A phenylalanine in a loop near the target's C-terminus plays a double role: its ring meets both a helix and a strand of the binder, while its backbone hydrogen-bonds to that strand. The target is shikimate dehydrogenase from Enterobacterales, and the binder is a 93-residue minibinder.

Target sequence: MNNLYEKKIYAVFGNPISHSKSPEIHNFFYKLYNLNQKYIKIHLSKKNFLKNISFFFKRGGKGANITLPFKEKVFSLCHEITNRAKIAGSINTLKLFENETILGDNTDGIGFLSDLLLKKIVKRKFNILIIGAGGAARGIIYPLLKFGCNIFITNRTFNKAKILSKEFQNFGNIESITLKNLNQMKFNIIVNATSAGIFNNIPLIPENIIRKETICYDMFYKEKNTNFMKFCKNFGSNKVFNGIGMLVNQAAHSFFLWNNIFPNVKKTIKFLTKKKIKKNNKSLKY

Starting binder: MPPPPRFVFKMSVYELLFDIFLFILSQVGPGEDIDVEELLEFLGGDDLTVDLDVEKEKDDDDDDDDDDDGIFKFKVEVKHDGEWEEFNFILFF

A model of the two together, with the target as the first chain:
Amino acid sequence: MNNLYEKKIYAVFGNPISHSKSPEIHNFFYKLYNLNQKYIKIHLSKKNFLKNISFFFKRGGKGANITLPFKEKVFSLCHEITNRAKIAGSINTLKLFENETILGDNTDGIGFLSDLLLKKIVKRKFNILIIGAGGAARGIIYPLLKFGCNIFITNRTFNKAKILSKEFQNFGNIESITLKNLNQMKFNIIVNATSAGIFNNIPLIPENIIRKETICYDMFYKEKNTNFMKFCKNFGSNKVFNGIGMLVNQAAHSFFLWNNIFPNVKKTIKFLTKKKIKKNNKSLKY
Amino acid sequence: MPPPPRFVFKMSVYELLFDIFLFILSQVGPGEDIDVEELLEFLGGDDLTVDLDVEKEKDDDDDDDDDDDGIFKFKVEVKHDGEWEEFNFILFF
């Protein structure tokens, strides 16, 4: 009887957490499919975070997303971990089963790949340049290799690209490439996985690798074009994307894990974009 | 303590379903048909069946004036300890 009136509770944990878009996205999924669920954000102390996540589940939480800086630090909470999360070395999703066992998963990489597939802009054997060798780059490598793409890692600190590519070499065709050698290659997709967009900088790549048909994808999202997007458009690409598709698709994969429903990503992106325009107009009247 | 056998079994199904999802999604690309027989051969084993139903929903939804939406409903049956267990999934594309 009590279960008929109680919502299933989900959360995103991070520090900081105030700017997370995950509650907006997941609550829209619940609306689309008339689910009695709630998604909240929880700020974690960098101390005692494992206990606080465990307490959430003990109090009836059903699943959670994990964001910075805890994604590499929550493995010990999990009784089982998906293969893709083990390989990524990072967990962004937790699921609680009825027997109180916890599954850890990572949906960042399959979220990115799903966005490319749904847009119909990736094929097997595509050459993909990833700019950056940090956690964002690491998170997308395995699903792209498993799908059958060839990956080239470049980074300002070349040794980091070398280490990252070597770590994944047993999963498919991956290699590091120096910035000076980039102009000797043609890439189907160029992915910005650096924080350079946060500081309004662009990656140091030669413009002559950008062609009309080159797909340019910035993993970061903001309301206006990022500097990487502007750079790629200026040098000729007409296929330039930001990270909103990956953001919604990674959430959709967590939702799929929890509910066995892969939600309509296209409608959700449309809602997020339309809602921002409406909110801005309302602010101008005051 | 090791997790109960039924939990370990459900985990292997979820791993399998992620692979099925990516296989199906890669087959909806331009000029490609879904080859369910090839998928089943890749997955292997006599303890598994996959039934895929593809539905195109467009015309009688008063609330929705959007593009072509594909609805992929699939049923996975997995045999464990002499019993078959059914899992149902819906993908909205």
């Amino acid at each position: 009887m009590n279960n008929l009136y109680e919502k299933k509770i989900y959360a995103v944990f991070g520090n900081p957490i105030s700017h997370s878009k995950s509650p907006e996205i997941h609550n829209f999924f619940y609306k689309l499919y008339n689910l009695n669920q709630k998604y909240i954000k929880i700020h974690l102390s960098k101390k005692n975070f494992l206990k606080n996540i465990s307490f959430f589940f003990k109090r009836g939480g059903k699943g959670a997303n994990i964001t910075l800086p805890f994604k590499e630090k929550v493995f010990s909470l999990c009784h089982e971990i998906t293969n893709r999360a083990k390989i990524a070395g990072s967990i962004n999703t937790l699921k609680l089963f009825e027997n109180e066992t916890i599954l850890g998963d990572n949906t960042d990489g399959i979220g990115f790949l799903s966005d490319l597939l749904l847009k119909k802009i990736v094929k097997r054997k595509f050459n993909i340049l990833i700019i950056g060798a940090g956690g964002a780059a690491r998170g997308i490598i395995y699903p792209l290799l498993k799908f059958g793409c060839n990956i080239f890692i470049t980074n300002r600190t070349f040794n980091k690209a070398k280490i990252l590519s070597k770590e994944f070499q047993n999963f498919g065709n991956i290699e590091s490439i120096t910035l000076k050698n980039l102009n000797q290659m043609k890439f189907n997709i160029i992915v910005n996985a650096t924080s350079a967009g946060i500081f309004n900088n662009i990656p140091l790549i030669p413009e002559n690798i950008i062609r009309k048909e080159t797909i340019c994808y910035d993993m970061f999202y903001k309301e206006k074009n990022t500097n990487f997007m502007k750079f790629c458009k200026n040098f000729g690409s007409n296929k330039v994307f930001n990270g909103i598709g990956m953001l919604v698709n990674q959430a959709a994969h967590s939702f799929f894990l929890w509910n066995n429903i892969f939600p309509n990503v296209k409608k959700t992106i449309k809602f997020l974009t339309k809602k921002k325009i409406k909110k801005n107009n309302k602010s101008l009247k005051y | 303590m090791p997790p109960p056998p039924r939990f370990v079994f459900k985990m292997s199904v979820y791993e399998l379903l992620f692979d099925i999802f990516l296989f199906i999604l890669s087959q909806v690309g331009p000029g490609e048909d879904i080859d369910v027989e090839e998928l089943l051969e890749f997955l292997g084993g006599d303890d598994l069946t996959v039934d895929l139903d593809v539905e195109k929903e467009k015309d009688d939804d008063d609330d929705d004036d959007d593009d072509d939406d594909g609805i992929f409903k699939f049923k996975v049956e997995v045999k464990h300890d002499g019993e078959w267990e059914e899992f149902n999934f819906i993908l909205f594309f």

That phenylalanine is target F262. Each candidate below mutates the incumbent, the best binder so far, and is compared with it. All structures and binding changes are computed predictions, not observations.

The first candidate is F7->Y + L22->F + F89->Y + L91->F. Binder F7 rests against target E80, F97 and T101, L22 against target L113, and both strand residues against target F256. Predicted affinity is about the same, so the incumbent stays. F22 additionally reaches target I110 and L117, while the others keep their partners. These sites apparently accept extra bulk without rewarding it.

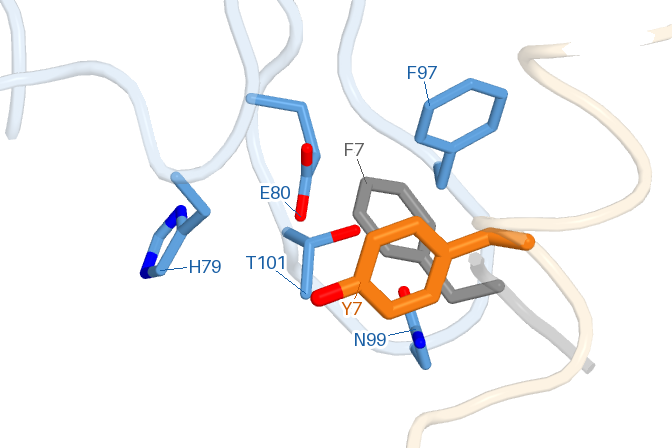
F7->Y beside target E80, F97 and T101, with the old side chain gray, the new one orange and target residues blue. In every panel, a dashed line is a polar contact in that particular model; the text counts only contacts that most of the models share.

Next comes F18->W + F89->Y + F93->M. Binder F18 touches target R84, F89 meets target F256 and N260, and F93 meets target L118 and F262. The score is essentially level, and nothing is kept. W18 adds target F256 while M93 only grazes target L118, so gain and loss may cancel.

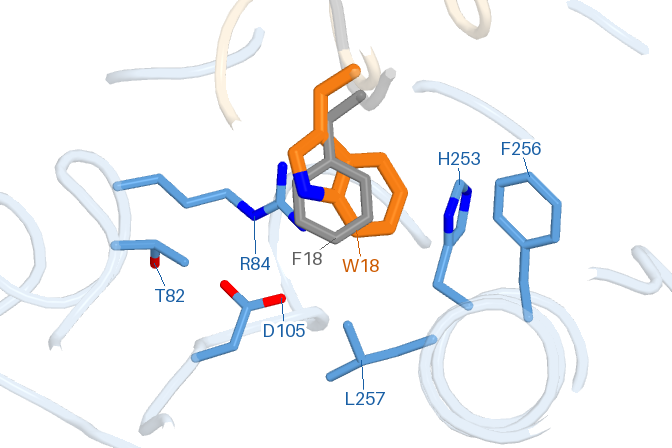
F18->W with target R84, H253 and F256.

L22->Y + L91->K replaces two leucines, one contacting target L113 and the other target F256 and F262. The pair is expected to hurt and is dropped. The binder cannot be placed reliably, so its contacts are unknown. A charged lysine beside two aromatic rings is a plausible cause, though the tyrosine may contribute.

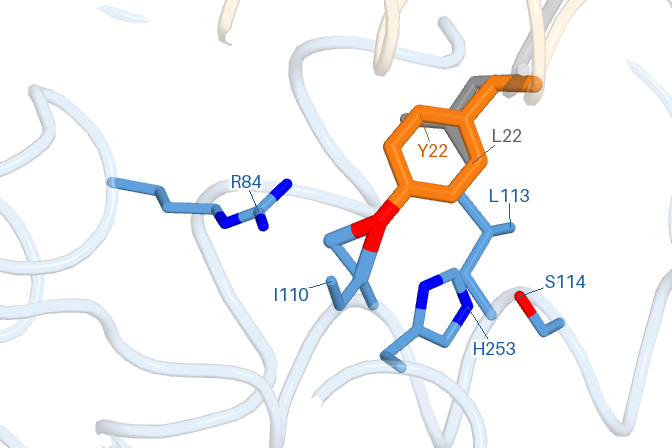
L22->Y with target I110, L113 and S114.

In P4->Q + F7->V + F92->M, binder P4 starts out brushing target N99, F7 lies by target F97, and F92 contacts target Y33, I261 and N264. Modelled binding hardly changes, and the incumbent stands. Q4 and V7 have no stable partners, suggesting that the ring at position 7 is dispensable. M92 retains the backbone hydrogen bond to target F262.

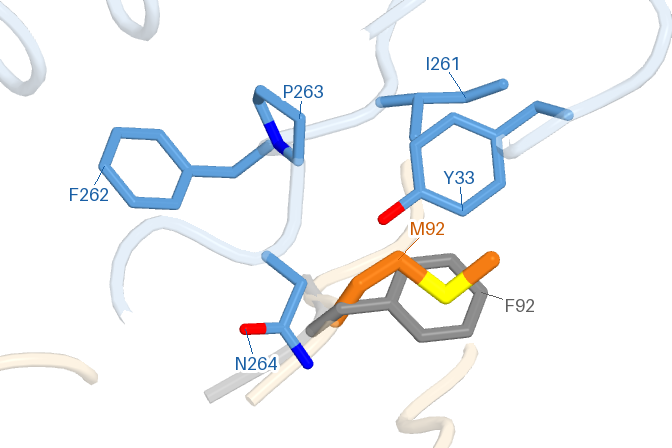
F92->M with target Y33, F262 and N264.

F7->L + D67->K alters the same ring and reverses a charge paired with target K266. The effect is predicted to be neutral, and neither mutation is retained. L7 covers much the same patch, while K67 loses the salt bridge. Exposed ion pairs on loops often contribute little, which may apply here.

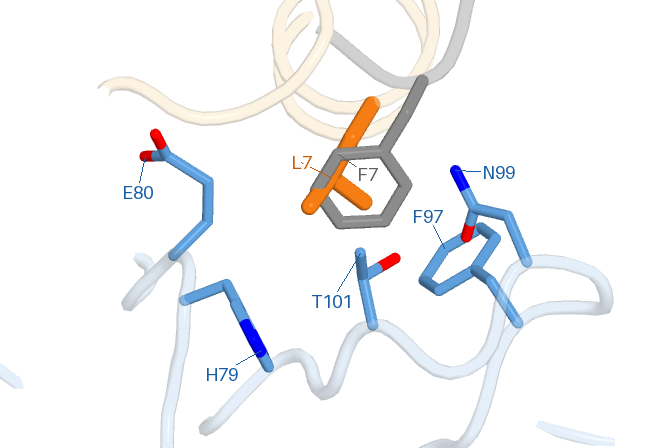
F7->L with target H79, E80, F97 and T101.

Consider S26->E + F92->Y. Binder S26 sits against target F147, and F92 lies along the target loop around I261. The modelled interface improves, giving a new incumbent. E26 forms a salt bridge with target R124, and Y92 adds target P263 while preserving its backbone bond. Either the charge pairing or the wider ring contact could account for the gain.

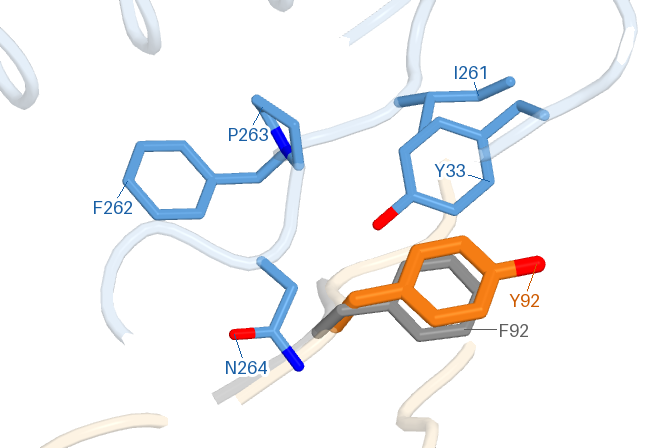
F92->Y with target Y33, I261, P263 and N264.

F7->D + F21->E puts two acids in the first helix. In this incumbent F7 only skims target N99, whereas F21 nestles among target S114, H253 and F262. This candidate is inferior by the score and is discarded. D7 has no steady partner. E21 hydrogen-bonds to target H253, but that may not repay the cost of stripping water from a carboxylate beside target F262.

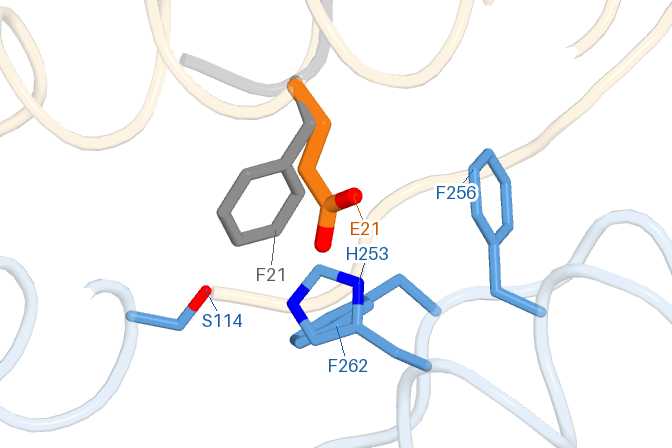
F21->E with target S114, H253 and F262.

With D65->P + F89->M, the binder changes a loop aspartate paired with target K270 and a ring touching target F256 and N260. These mutations are expected to reduce affinity and are set aside. P65 loses the bridge, and M89 keeps only target F256. Since tyrosine was tolerated at 89, a flat ring may matter there, although the proline could also be responsible.

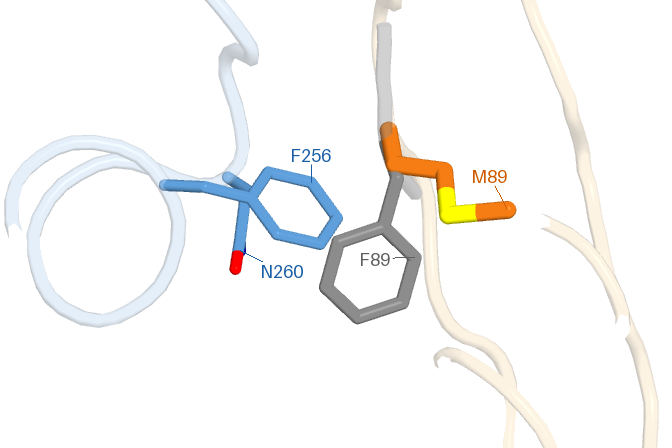
F89->M with target F256 and N260.

Now take Y14->M + F18->E + L91->F. Binder Y14 hydrogen-bonds to target K95 and touches target F97 and L257. F18 currently contacts target I110, L113 and H253, and L91 contacts target F256 and F262. The combination is expected to enhance affinity and becomes the incumbent. M14 settles against target L103 and L257, E18 bridges to target R84 and K146, and F91 keeps both aromatic partners. Matching an acid to two basic residues is an attractive explanation, but E18 is not tested alone.

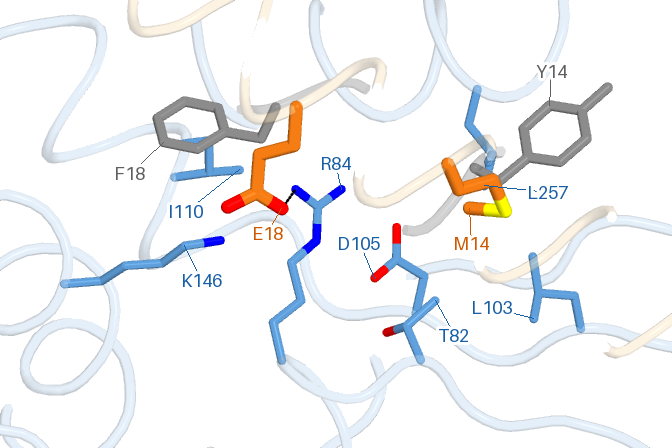
Y14->M + F18->E with target R84, L103, K146 and L257.

F7->L + F91->L removes two rings, one against target E80, F97 and T101, the other against target F256 and F262. No real change in affinity is predicted, so both phenylalanines remain. L7 gives up only target T101, and L91 keeps both partners. This suggests that the preceding gain came mainly from position 14, position 18 or both.

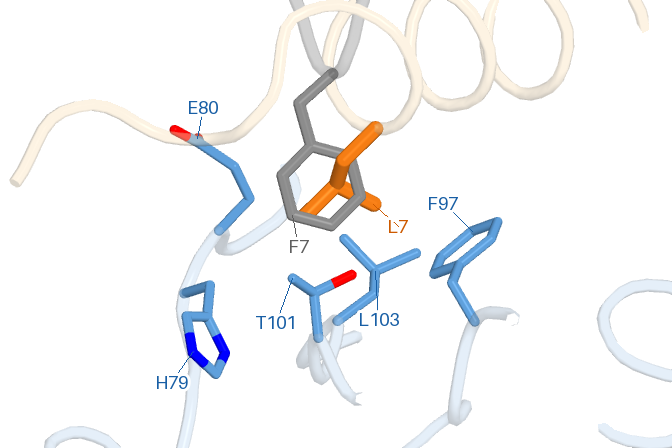
F7->L with target E80, F97 and L103.

In E26->F + N88->H + F91->R, the outgoing glutamate pairs with target R124, the asparagine grazes target N260, and the phenylalanine meets target F256 and F262. The modelled interface deteriorates sharply, and the incumbent holds. The binder shifts position: F26 touches target L117 and F147 but cannot form the bridge, H88 remains marginal, and R91 loses target F256. The lost ion pair and another positive charge at 91 are both likely liabilities.

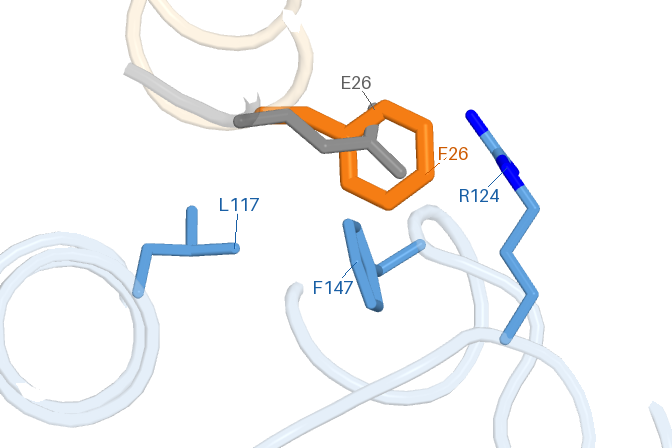
E26->F with target L117, R124 and F147.

P4->H + F21->H + G29->V + I90->T spans loops, helix and strand. Binder P4 has no stable partner, F21 contacts target S114, H253 and F262, G29 brushes target K120, and I90 makes backbone bonds to target N260 and F262. By the score this candidate is superior, and all four mutations carry forward. H4 grazes target E80, H21 keeps only target F262, and V29 makes no lasting contact. T90 preserves the backbone bonds. Threonine suits an exposed strand, but the contacts do not explain the gain.

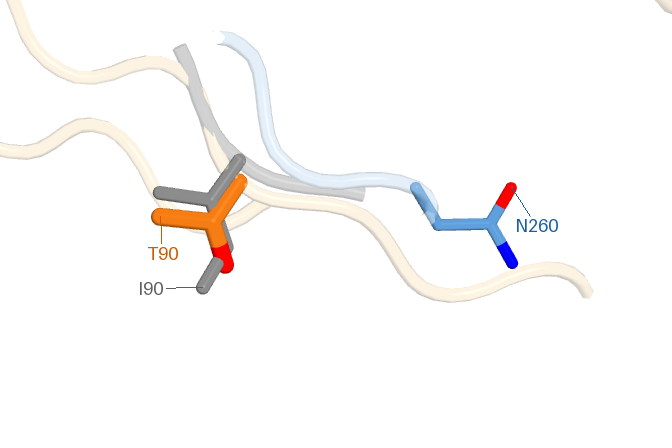
I90->T with target N260.

Another candidate is M11->S + F42->I + D64->P + D66->Y. Binder M11 and F42 lightly touch target T82 and R124 respectively, D64 has no steady partner, and D66 pairs with target K270. The set is expected to hurt greatly and is rejected. The binder moves, Y66 trades the bridge for contact with target K267, and the other three make no stable contact. Lost charge or a disturbed binder fold could be the cause.

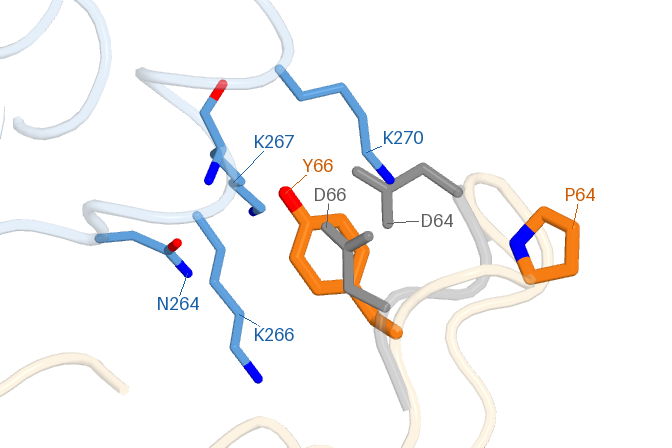
D66->Y + D64->P with target K266, K267 and K270.

S12->T + F91->L + F93->L changes a serine with no steady partner, the ring against target F256 and F262, and a terminal ring skimming target N264. Predicted binding is much the same, leaving the incumbent in place. T12 and L93 stay peripheral, and L91 retains target F262. Leucine again seems adequate at 91.

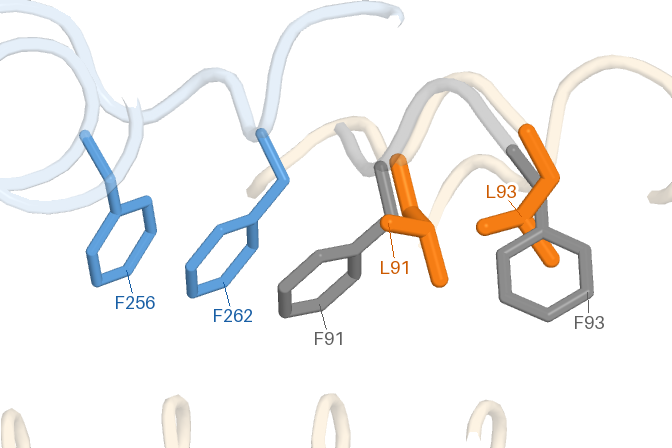
F91->L + F93->L with target F256 and F262.

H80->I + F91->L combines the same substitution beside target F256 and F262 with one in the binder's second strand, where H80 has no stable target contact. A large reduction in affinity is expected, and the candidate is dropped. I80 likewise has no partner, and L91 touches both target rings, so the contacts offer little explanation. Because F91->L was tolerated twice, suspicion falls on H80->I, perhaps acting through the binder's fold.

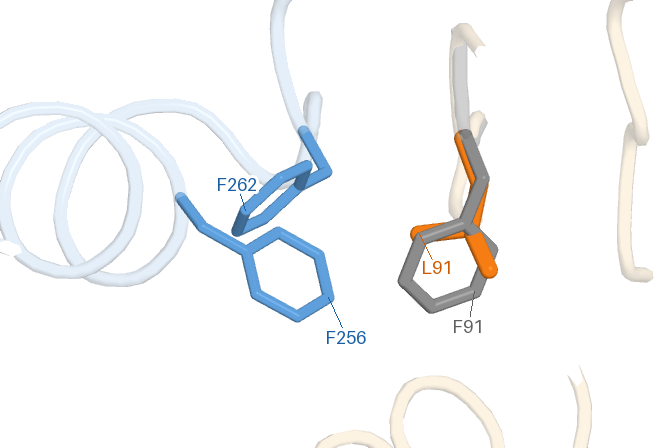
F91->L with target F256 and F262.

The best design overall is therefore P4->H + Y14->M + F18->E + F21->H + S26->E + G29->V + I90->T + L91->F + F92->Y, which is far superior to the start by the score.

Its sequence is: MPPHPRFVFKMSVMELLEDIHLFILEQVVPGEDIDVEELLEFLGGDDLTVDLDVEKEKDDDDDDDDDDDGIFKFKVEVKHDGEWEEFNFTFYF

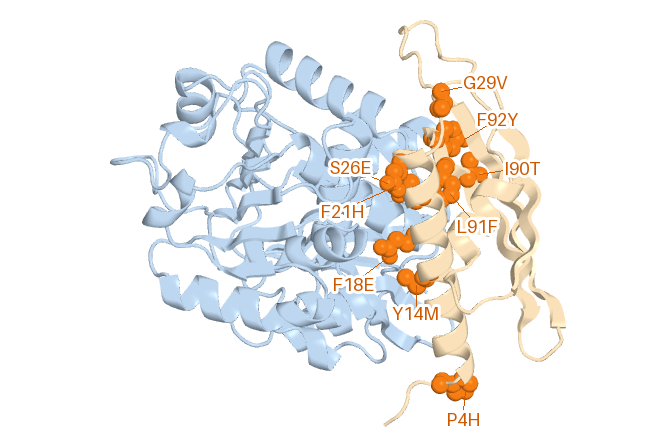
The final complex, with the target pale blue, the binder pale orange and side chains that differ from the start as orange spheres.

The predictions favor a binder strand whose positions 90 and 92 make backbone bonds to the target loop at N260 and F262. Along it, they favor an aromatic ring at 89 and phenylalanine or leucine at 91, with tyrosine a good fit at 92. On the helix, the favored design sets nonpolar M14 against target L103 and L257, L25 against target L117 and L118, and a histidine ring at 21 against target F262. Glutamates at 18 and 26 pair with target R84 and R124, and an acidic loop faces target K266, K267 and K270. Binder positions 7 and 93 appear forgiving.

Since the mutations came in groups, the cautions are inferences: avoid positive charge at binder position 91, an acid at 21, and loss of the acids at 26, 65 or 66. Take care also with binder residues such as H80, which may matter without any steady contact with the target.